# Changing a minibinder against an acyl-CoA thioesterase

The starting design is an 86-residue minibinder that lays two strands along strands of its target, an acyl-CoA thioesterase from Enterobacterales. Backbone hydrogen bonds join the chains, while the binder's three helices add side-chain contacts.

Target: MFSKIYEVDESHIDFQGVVDGLYYPFYMEWARHAFMREALGIDIEEEFKQGRLYMVLEYSLRFRQSLKKGDTLEVTCQLEKNVKRNRSTSLSRSA

Starting design: SLLNFRPQALRILDPDDPGGRRELVATQRARLVPLPVSPDDRDFLMAKMASMSPDEVRARHRRAVARARDGRVTIAFVVAPFAEPQ

All structures and outcomes here are computed, not measured. Each candidate is compared with the baseline, the best design so far.

## L10Y+P34T

This pair is predicted to raise affinity and becomes the baseline. Binder L10, in strand 1, packed against target Y24, M28 and L73. Tyrosine instead rests on target T76 and makes a backbone hydrogen bond with target E74, previously paired with binder R11, suggesting that the strand slips by one residue. Binder T34 keeps proline's contact with target Y54.

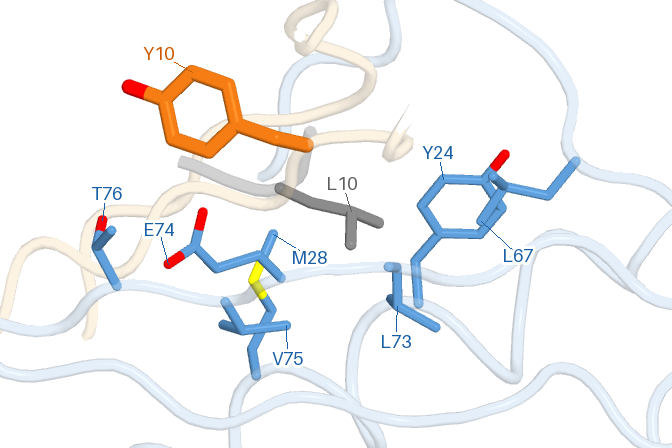
L10Y near target Y24, M28, E74 and T76, with the old side chain gray, the new one orange and target residues blue. In every panel, a dashed line is a polar contact in that particular model; the text goes by what most predictions agree on, which may be fewer bonds.

## L24A+A30E

This candidate is modelled as strongly affinity-lowering. In binder strand 2, A24 gives up most of leucine's packing on target R64, while E30 gains a salt bridge to target R32. Binder F5 also loses target M36 and L40, so lost packing may outweigh the new charge pair.

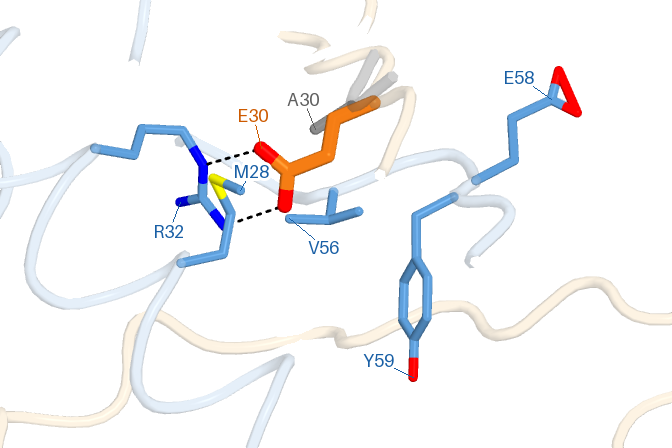
A30E beside target R32, E58 and Y59.

## R31V+F82Y

The computed verdict is much weaker binding. Binder V31 keeps strand 2's backbone bonds to target L57 and E58 but loses arginine's salt bridge with E58. In helix 3, binder Y82 loses phenylalanine's contact with target F26. The cost cannot be assigned to either change.

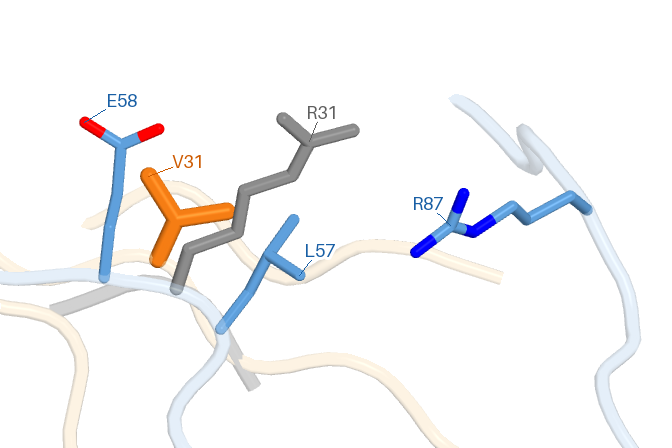
R31V beside target L57 and E58.

## T34P+H61F

Predicted affinity stays near baseline, so neither change is kept. Binder position 34 touches target Y54 either way. In helix 2, binder H61 lay against target L22 and F26, and phenylalanine retains only L22.

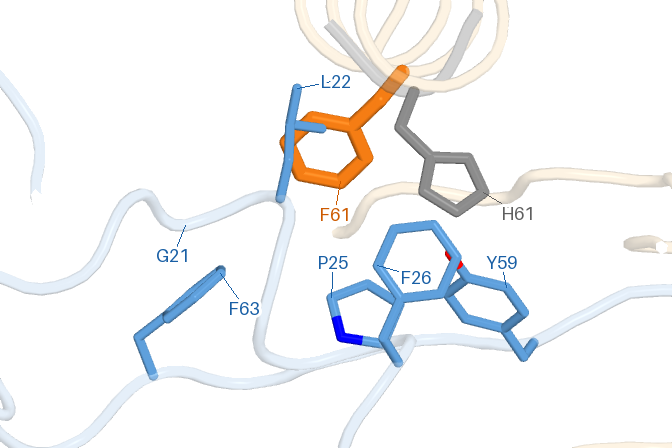
H61F near target L22 and F26.

## Q8D+T34I

The model rates this candidate affinity-preserving, and the baseline stands. Binder position 8 bonds to target T76 through its backbone, which aspartate supplies just as glutamine does. Binder I34 adds target R52 to its Y54 contact without evident benefit.

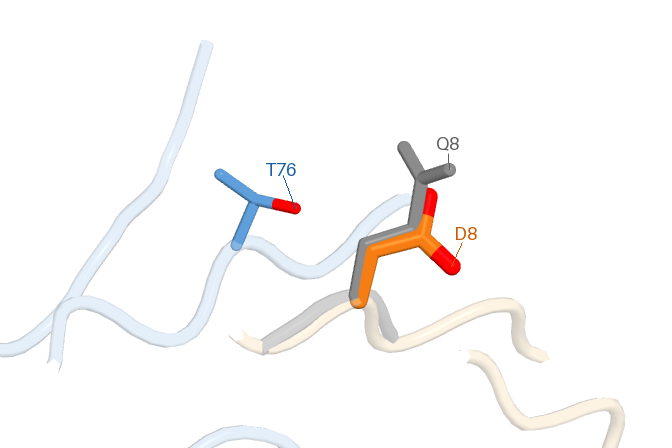
Q8D beside target T76.

## H61F+P81A

Here the prediction is a large gain in affinity, and both changes join the baseline. Binder F61 leaves histidine's partners, target L22 and F26, for target L53 and M55, whose nonpolar side chains suit an aromatic ring. Binder V65 gains target L57, while binder F82 loses target F26.

Neither proline nor alanine at binder position 81 holds a steady target contact. Since H61F brought no gain alongside T34P, removing this helix 3 proline may let the helices settle differently, though P81A is never tested alone.

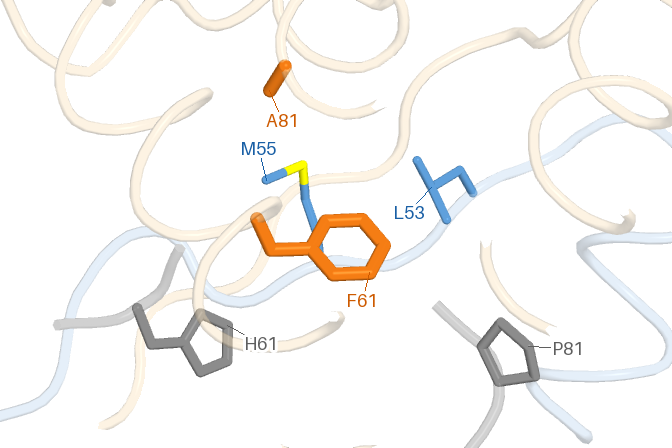
H61F+P81A with target L53 and M55, the old binder laid onto the new pose.

## Y10F+E23L

These changes are predicted to lower affinity sharply. Binder F10 loses tyrosine's backbone bond to target E74 and turns toward target Y24, Y27, M28 and V75. Binder Q8 loses its backbone pairing with target T76, so strand 1 seems to slip back toward its starting arrangement. In strand 2, binder L23 touches target Q65 as glutamate did.

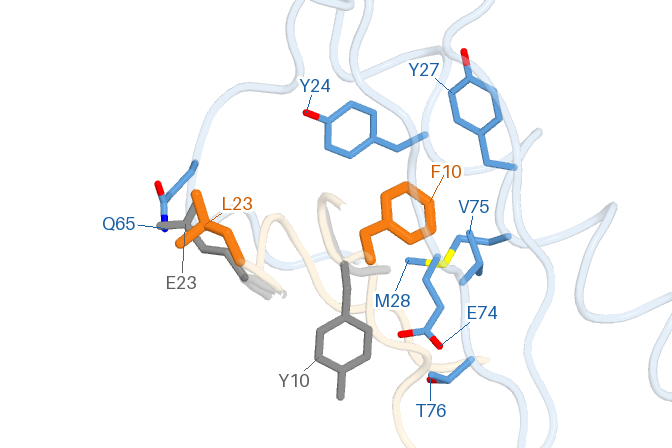
Y10F+E23L among target Y24, M28, Q65 and E74.

## Q28M+R58I

This candidate is computed to be severely affinity-lowering. Binder Q28, in strand 2, sat against target M28, Y59 and L61, and binder R58, in helix 2, against target F26. The model cannot place the variant reliably, so there are no new contacts to explain the drop.

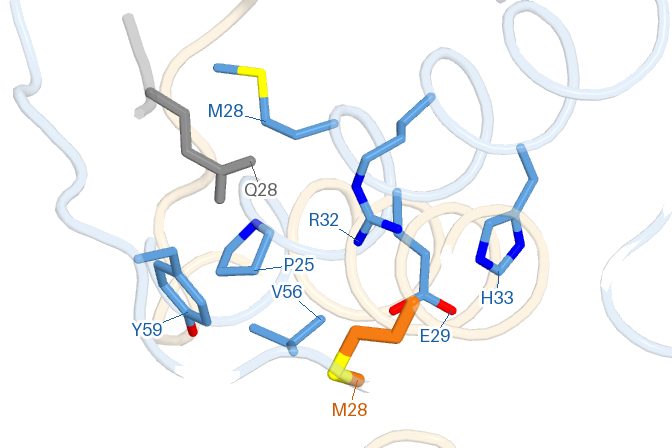
Q28M laid onto the earlier design's pose, near target M28, R32 and Y59.

## A9N+L45I

The expected result is far weaker binding. Binder A9, in strand 1, packed on target M28, and binder L45, in helix 1, on target F48. Asparagine brings polarity to a nonpolar contact and isoleucine branches close to the helix backbone. Either might hurt, but the pose is too uncertain to tell.

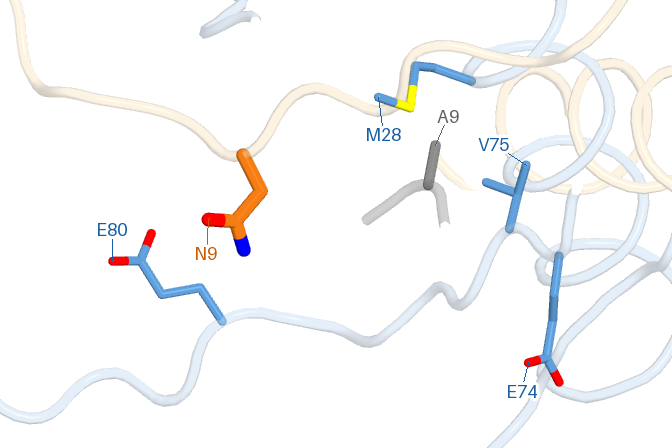
A9N laid onto the earlier design's pose, near target M28 and V75.

## R6K+R42Y

Modelled affinity holds about level, and the pair is not adopted. Binder K6 keeps strand 1's backbone bond to target Q78 but loses arginine's salt bridge with target E80. In helix 1, binder Y42 still packs on target F48 and K49, without arginine's hydrogen bond to the K49 backbone. Both lost polar contacts look dispensable.

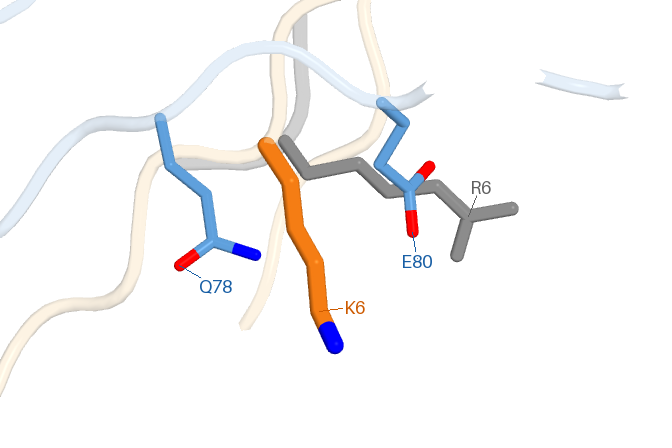
R6K beside target Q78 and E80.

## R29I+V33I

This candidate is predicted to preserve affinity, leaving the baseline in place. Binder I29 gives up arginine's salt bridge to target E80 but keeps the backbone bond with target S60. Binder I33 covers target M55 and L57 as valine did. Both new residues are β-branched, which generally suits a strand.

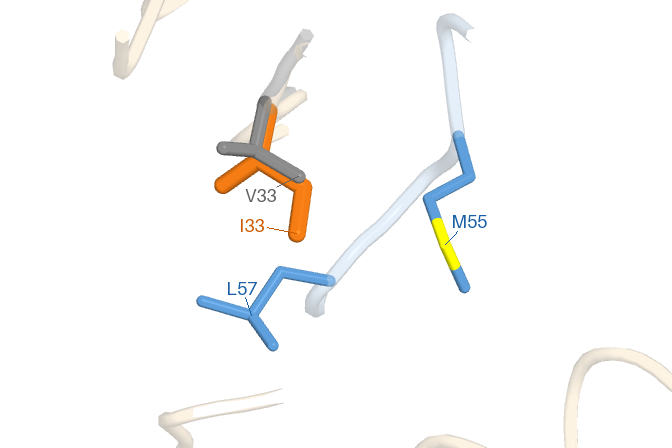
V33I against target M55 and L57.

## Y10R+R31T

The computed effect is neutral, and neither change is retained. Binder R10 loses tyrosine's packing on target T76 yet keeps the backbone bond to target E74. Binder T31 keeps its backbone bonds to target L57 and E58, without arginine's salt bridge. That makes the missing bridge a doubtful explanation for R31V+F82Y, although the baseline has since changed.

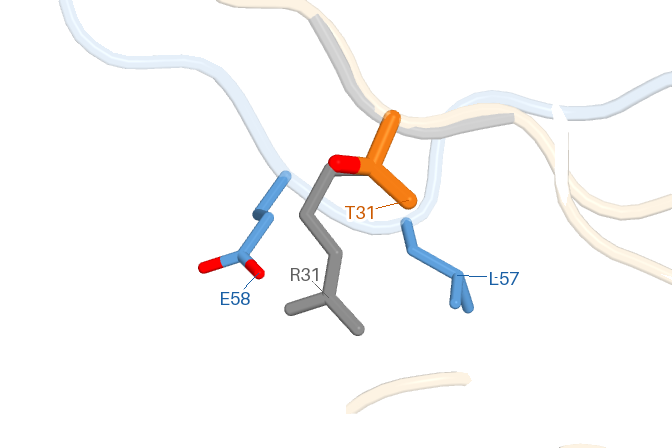
R31T beside target L57 and E58.

## Q28A+T34G

Expected affinity remains around baseline, so nothing carries forward. Binder A28 still reaches glutamine's partners, target M28, Y59 and L61, suggesting that a small side chain suffices. Binder G34 only grazes target Y54, where threonine packed, at no apparent cost.

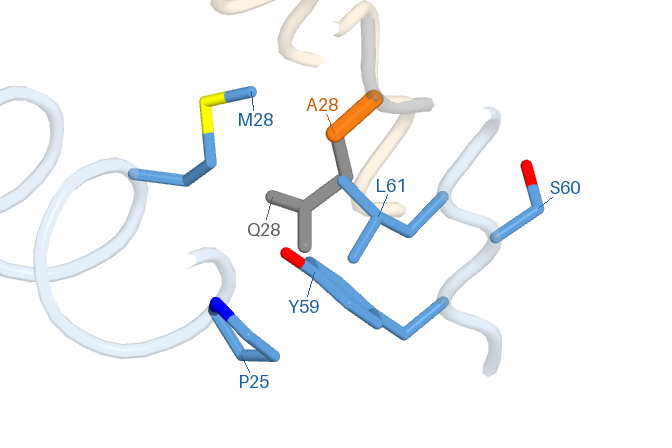
Q28A near target M28, Y59 and L61.

## Y10F+E23Q

This candidate is modelled as affinity-preserving and is not kept. Binder F10 holds tyrosine's contacts with target E74 and T76, and binder Q23 stays on target Q65. The tyrosine hydroxyl therefore seems unnecessary. The earlier drop with Y10F+E23L points to L23, at least alongside F10, though its own contact does not show why.

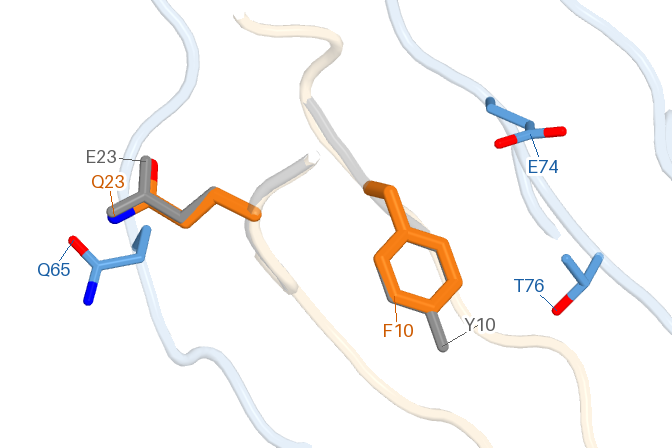
Y10F+E23Q beside target Q65, E74 and T76.

## R6K+R22T

The prediction is little change in affinity, and the baseline stays. Binder K6 again keeps the backbone bond to target Q78 while losing the salt bridge to target E80. In strand 2, binder T22 only brushes target E74, arginine's salt-bridge partner. Neither charge pair appears essential.

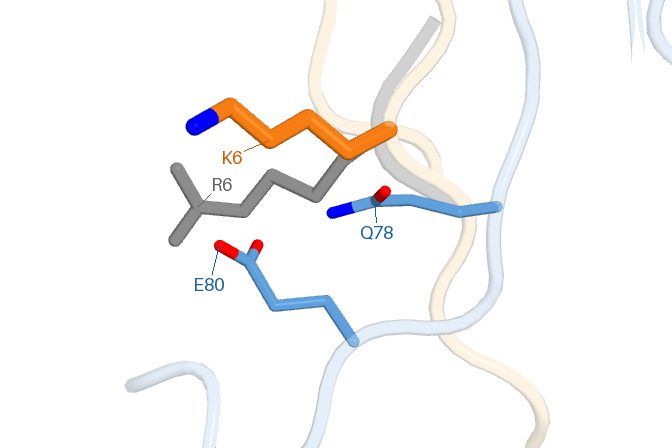
R6K next to target Q78 and E80.

## L2G+I75K

This pair is predicted to lower affinity and is dropped. Binder L2, in strand 1, only grazed target L57, and binder I75, in helix 3, only grazed target L53. Neither replacement makes steady contact. Elsewhere, binder R31 loses its salt bridge to target E58 and binder V33 its packing on target M55. Other candidates tolerate those losses, so the contacts leave this result unexplained.

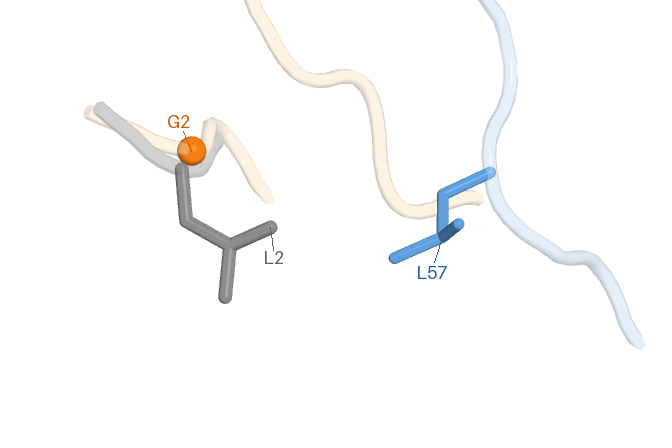
L2G near target L57.

## The best design

The overall best is L10Y+P34T+H61F+P81A, predicted to bind far better than the start, with a confidently modelled interface.

Final design: SLLNFRPQAYRILDPDDPGGRRELVATQRARLVTLPVSPDDRDFLMAKMASMSPDEVRARFRRAVARARDGRVTIAFVVAAFAEPQ

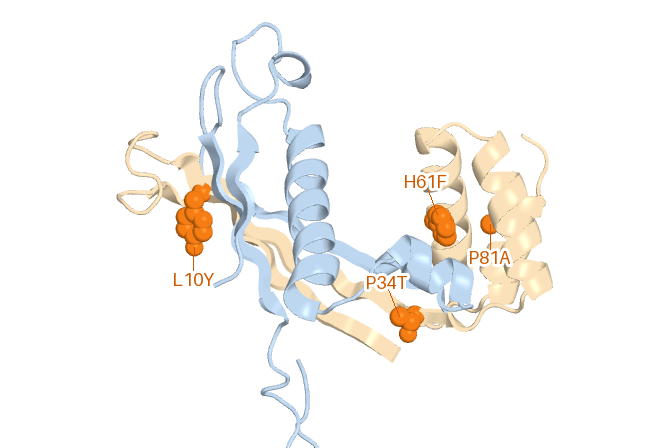
The final complex, with the target pale blue, the binder pale orange and side chains that differ from the start as orange spheres.

## What this target wants

The predictions favor backbone pairing along two target strands: binder positions 4, 6, 8, 10 and 12 with target E80, Q78, T76, E74 and T72, and binder strand 2 with the stretch from target L53 to Q65. Side chains at binder positions 6, 8, 10, 29 and 34 can vary, and the salt bridges tested on the final baseline look optional.

They also favor nonpolar packing. Binder F5 sits against target F35, M36 and L40, and binder V37, L45, M46 and M49 surround target F48. Binder V33, F61, V65, V73 and V78 together cover target L53, M55 and L57, with alanine at binder position 81 possibly helping. Binder position 28 accepts glutamine or alanine, and position 23 a polar glutamate or glutamine.

The pairs to avoid, going by the predictions, are L24A+A30E, R31V+F82Y, Y10F+E23L, Q28M+R58I, A9N+L45I and, less severely, L2G+I75K. None of these changes is tested alone, so the warning applies to each pair.